Researcher: This site, on a cytoplasmic protein from Enterobacteriaceae, mixes acidic and basic side chains with exposed backbone. How does a nanobody satisfy those polar groups while displacing the water around them?

The target is: MTMVIGQEDQKCCPACNSDATWQNRDTAWLIRCPMCETFLIRNSTIEILRSDVVYRTLAGDLLKQEGGCDYMLTRGRLANFAKTQLPKSKFQEYFPGDNYE

The starting nanobody is: DVQLVESGGGVVQPGGSLRLSCVASGYTSSISRTGWYRQAPGKEREKVAHIRSDGEAFYADSAKGRFTISRDESKNTVYLQMNSLRPEDTAAYYCRAENWEIGEDYWGQGTLVTVSS

Modeller: The structures and every shift in binding are computed, not measured. Numbering runs sequentially along each chain. Initially, binder R33 and R52 form salt bridges with target E37, while binder R33, K47 and H50 hydrogen-bond to the backbone along target L63 to E66. In CDR3, W100 lies against target R32, C33 and P34.

Researcher: What does R33G/G103S do? In CDR1, R33 holds target E37 and the backbone of L63 and E66; in CDR3, G103 only grazes the target.

Modeller: It is computed to be unfavorable. No reliable pose emerges, plausibly because glycine supplies none of arginine's side-chain bonds, though either replacement could contribute.

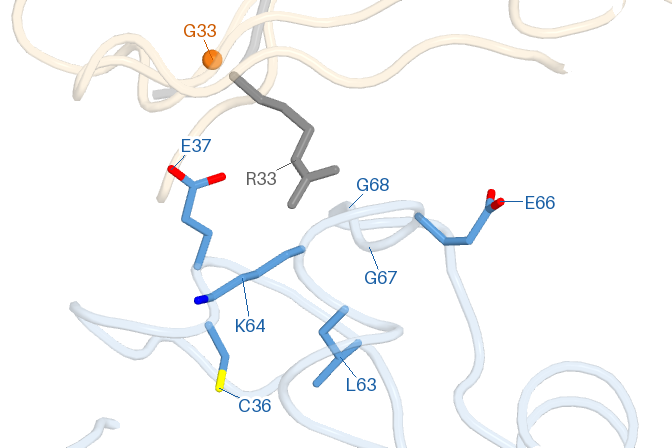
R33G is overlaid on the earlier pose near target E37, L63 and E66, with the old side chain gray, the new orange and target residues blue. The close-ups each come from a single predicted structure, whose polar contacts are dashed; only those that persist from model to model count as bonds in the text.

Researcher: And R33I/R52H? Both arginines pair with target E37, and R52, in CDR2, also bonds to target M35's backbone.

Modeller: This variant is less likely to bind, by the model, so the starting design stays. Its placement is uncertain; neither shorter side chain seems suited to keeping a salt bridge.

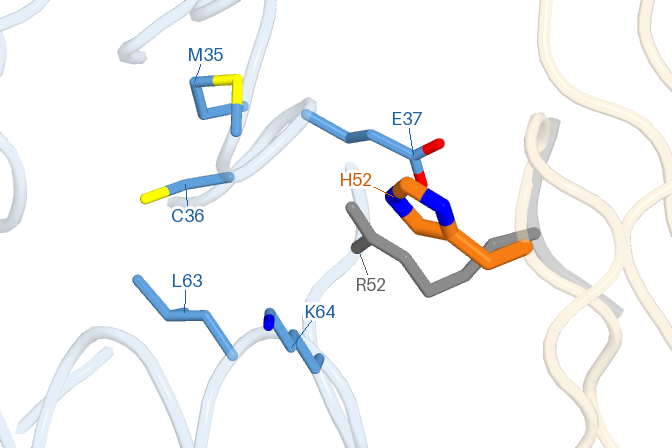
R52H is overlaid on the earlier pose near target M35 and E37.

Researcher: What about G103A/D105S in CDR3? G103 makes little contact, and D105 rests on target C69, close to target D70.

Modeller: The pair is computed to be favorable and becomes the best design so far. A103 packs against target R32, while S105 just brushes target C69. The added methyl group and relief of acid-to-acid repulsion may both help.

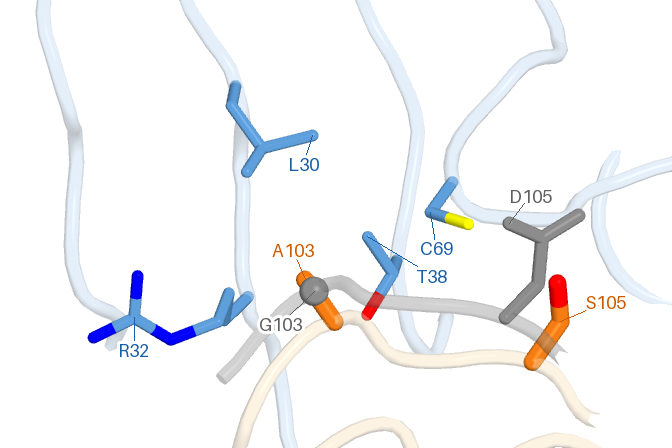
G103A/D105S is shown with target L30, R32, T38 and C69.

Researcher: Suppose CDR2 takes R52Y/E56Y/F58L. R52 holds target M35 and E37, E56 grazes target K64, and F58 covers target K64 and Q65.

Modeller: Binding is far less likely, by the model, and no dependable pose appears. Losing a salt bridge and a flat packing surface together could explain it.

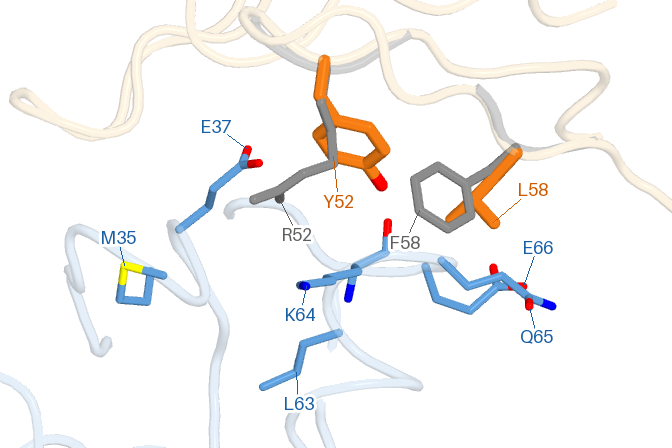
R52Y/F58L is overlaid on the earlier pose near target E37, K64 and Q65.

Researcher: How does S29F/F58Y/E98D fare? S29 in CDR1 has no steady contact, F58 lies on target K64 and Q65, and E98 in CDR3 now skims target G68 and C69.

Modeller: It is computed to be roughly neutral and is not kept. F29 finds no steady partner, D98 packs against target C69, and Y58 preserves the packing, suggesting that a similar ring serves there.

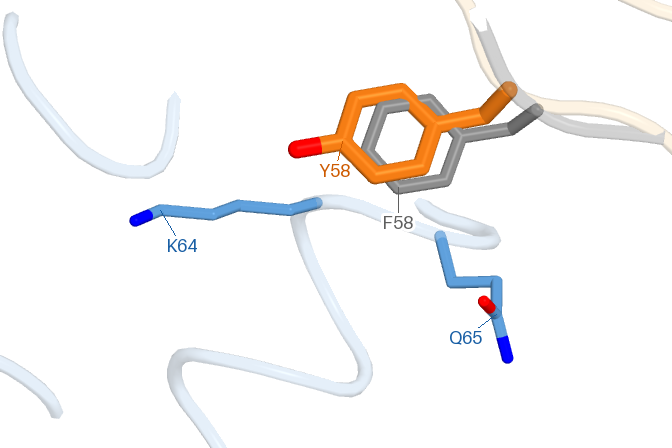
F58Y is shown with target K64 and Q65.

Researcher: And F58S/E101P? That changes the same ring, plus CDR3's E101, whose backbone hydrogen-bonds to target R32.

Modeller: This is computed to be strongly unfavorable, with no trustworthy pose. Serine removes the ring and proline may distort the loop, but their effects cannot be separated.

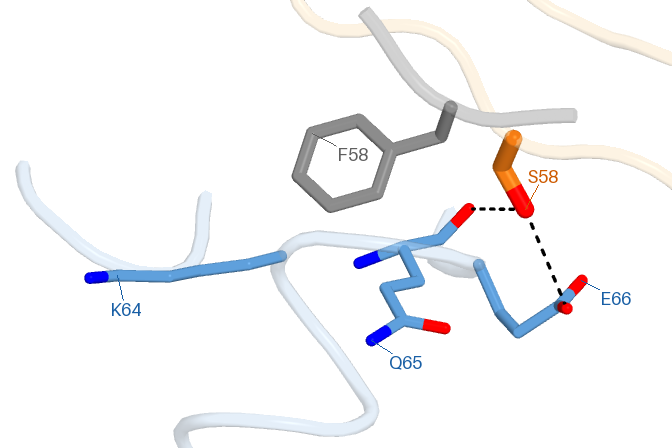
F58S is shown with target K64, Q65 and E66.

Researcher: What happens with S32D/R52A? S32, in CDR1, hydrogen-bonds to target E37, the acid that binder R52 pairs with.

Modeller: By the model, it is much less likely to bind. Its position is unresolved, perhaps because it puts a negative charge beside target E37 while removing a positive one.

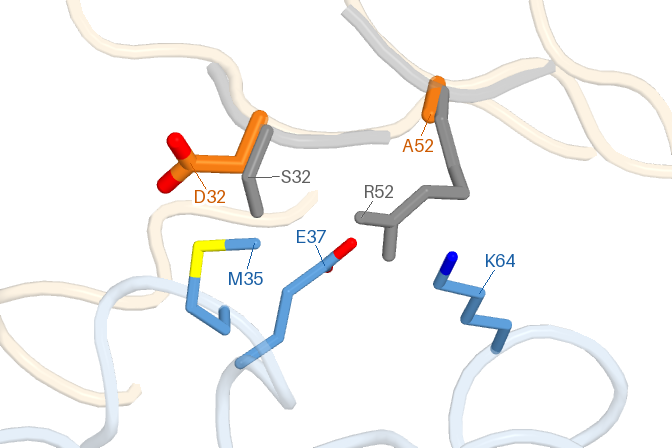
S32D/R52A is overlaid on the earlier pose near target M35, E37 and K64.

Researcher: Consider R96F/W100K/I102L in CDR3. R96 pairs with target D70, W100 covers target R32, C33, P34 and E37, and I102 brushes target R32.

Modeller: The combination is computed to be unfavorable. F96 and L102 make no steady contact, and K100 only grazes target R32. Losing tryptophan's broad surface is a likely cost, possibly alongside the salt bridge.

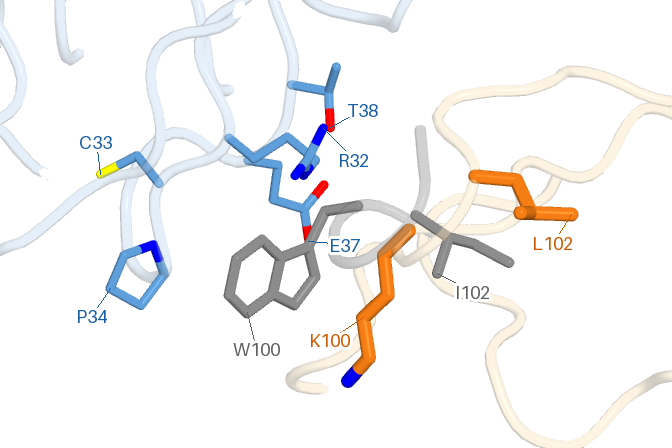
W100K/I102L is shown with target R32, C33, P34 and E37.

Researcher: What about E101R/E104R, also in CDR3? E101 has its backbone bond to target R32, and E104 has no lasting contact.

Modeller: This variant is more likely to bind, by the model, and is carried forward. R101 keeps the backbone bond and R104 lightly touches target C69. Those contacts explain little; a less acidic loop may suit the region around target E37 and D70.

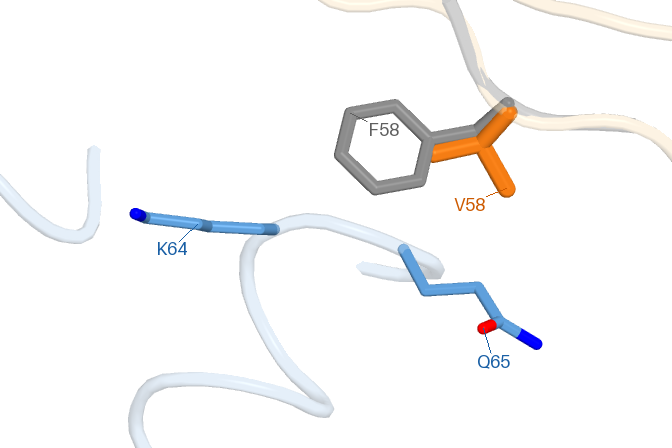
F58V is overlaid on the earlier pose near target K64 and Q65.

Researcher: Before going on, where does S32D/F58V fit? S32 bonds to target E37, and F58 rests on target K64 and Q65.

Modeller: It comes just before E101R/E104R, and against the G103A/D105S design it is computed to be highly unfavorable. No convincing pose results. Aspartate may repel target E37, and valine probably cannot cover what the ring does. The best design so far therefore carries G103A/D105S and E101R/E104R.

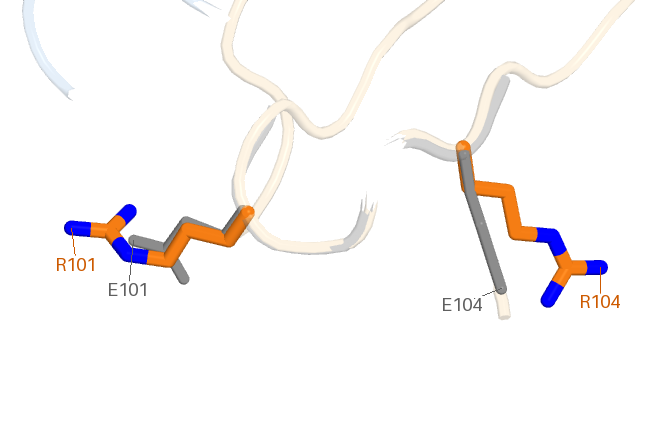
E101R/E104R is shown with no target residue near enough to draw.

Researcher: From there, what does R33W/E98K do? R33 holds target E37 and the L63 and E66 backbone; E98 bonds to target C69's backbone.

Modeller: The model makes it far less likely to bind and cannot place it reliably. Tryptophan probably cannot reproduce arginine's charged network, though the lysine may also matter.

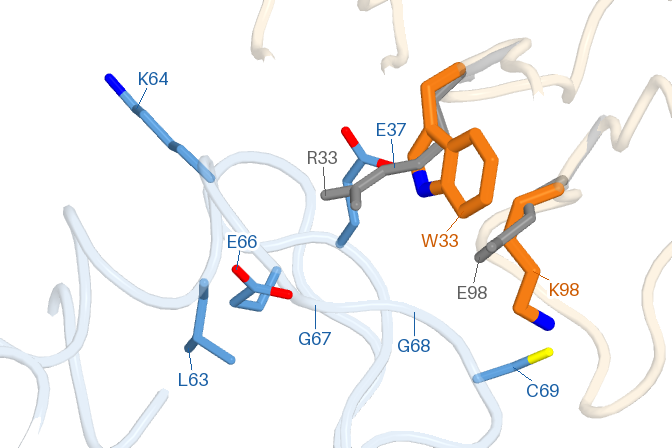
R33W/E98K is overlaid on the earlier pose near target E37, L63, E66 and C69.

Researcher: And R33Y/A103Y? R33 has those same partners, and A103 now rests against target L30.

Modeller: That is computed to be strongly unfavorable, without a settled pose. Y33 cannot form the salt bridge, and Y103 may crowd a space that fits alanine.

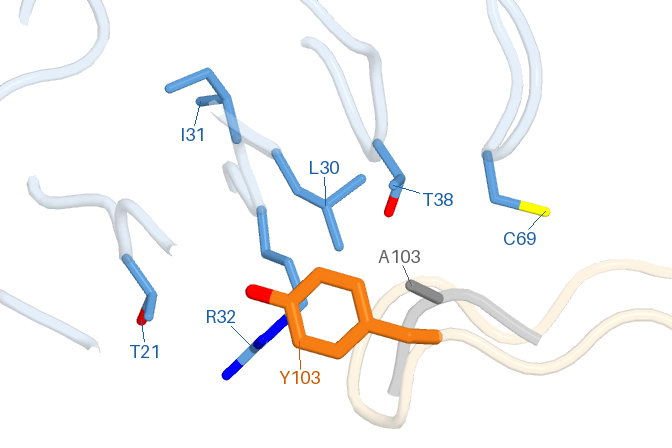
A103Y is overlaid on the earlier pose near target L30, R32 and T38.

Researcher: How about A57T/E98L/S105Y? A57 in CDR2 has no steady partner, E98 bonds to target C69's backbone, and S105 grazes that cysteine.

Modeller: It is computed to be favorable, giving a new best design so far. L98 packs against target E37, while Y105 covers target G68 and C69 and bonds to the latter's backbone. T57 makes no steady contact. The added packing may outweigh the loss of binder R96's salt bridge with target D70.

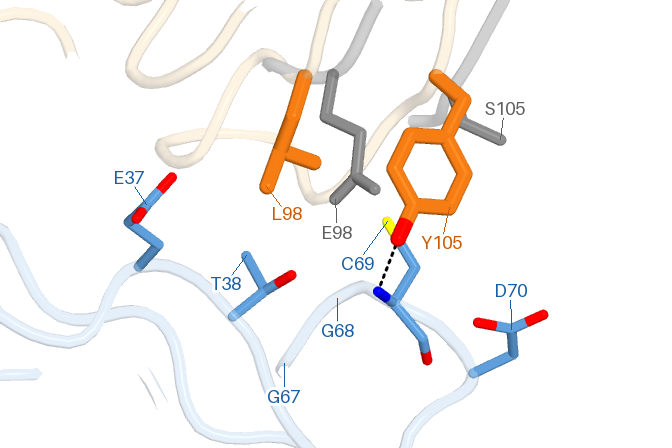
E98L/S105Y is shown with target E37, G68, C69 and D70.

Researcher: What of D54S/N99D, in CDR2 and CDR3? Neither old residue touches the target consistently.

Modeller: Binding becomes more likely, by the model, and both replacements are kept. Neither new residue makes steady contact, and binder R52 now sits near the like charge of target K64, so the contacts do not explain the gain.

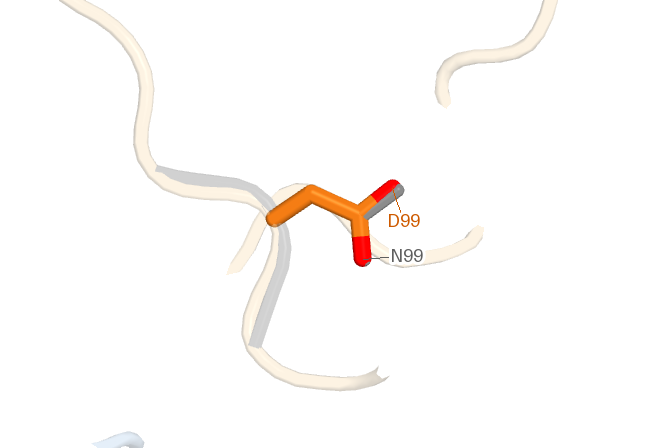
N99D is shown with no target residue near enough to draw.

Researcher: And H50G/L98N? H50 in CDR2 bonds to target K64's backbone and lies against target Q65; L98 rests on target E37.

Modeller: The pair is computed to be very unfavorable. G50 has no steady contact and N98 only skims target G67, while binder A103 loses its packing on target R32 and T38. Both CDRs probably lose support.

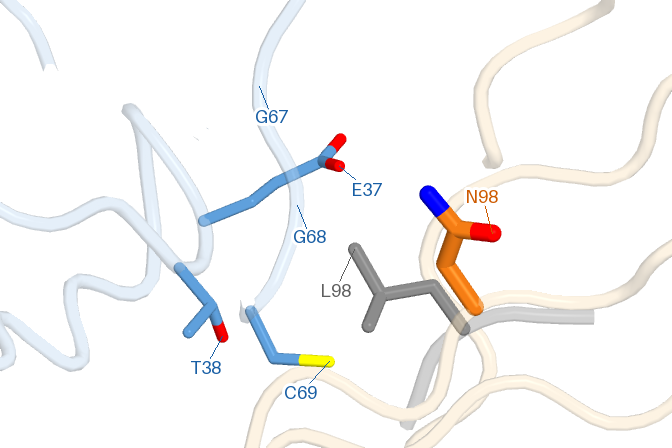
L98N is shown with target E37, T38 and G67.

Researcher: What does F58W/W100S do? F58 covers target K64 and Q65, and W100 spans target R32, C33, P34 and E37.

Modeller: This variant is much less likely to bind, by the model, and has no reliable pose. Serine probably leaves tryptophan's patch uncovered, and the larger ring at binder position 58 may fit poorly.

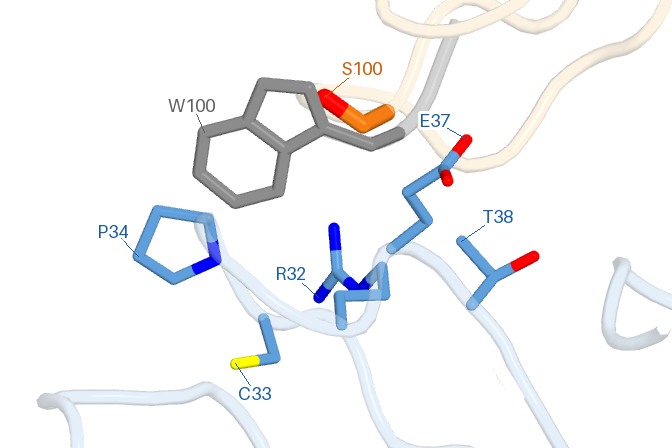
W100S is overlaid on the earlier pose near target R32, C33, P34 and E37.

Researcher: Which design is best overall?

Modeller: The one carrying D54S/A57T/E98L/N99D/E101R/G103A/E104R/D105Y. It is far more likely to bind than the start, by the model, and its interface is predicted with confidence.

Its sequence is: DVQLVESGGGVVQPGGSLRLSCVASGYTSSISRTGWYRQAPGKEREKVAHIRSSGETFYADSAKGRFTISRDESKNTVYLQMNSLRPEDTAAYYCRALDWRIARYYWGQGTLVTVSS

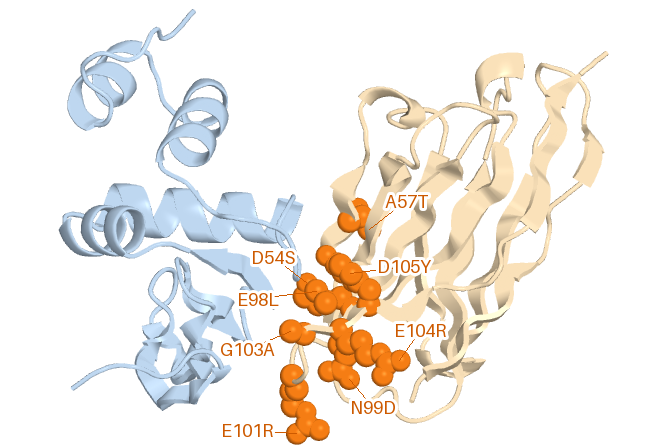
The final complex shows the target in pale blue and the binder in pale orange, with side chains that differ from the start as orange spheres.

Researcher: So what does this target want from a binder?

Modeller: The predictions favor surrounding target E37 with binder R33, R52 and a small hydrogen-bonding S32. They favor binder R33, K47 and H50 bonding to the backbone along target L63 to E66, with phenylalanine or tyrosine at binder position 58 over target K64 and Q65. In CDR3, they favor less acidity overall and close packing: hydrophobic L98, broad W100, small A103 and aromatic Y105.

They disfavor replacing the arginines at binder positions 33 and 52, putting an acid at 32, shrinking 50, 58 or 100, or placing a bulky ring at 103. Because every variant combines replacements, each of these single-position preferences remains an inference.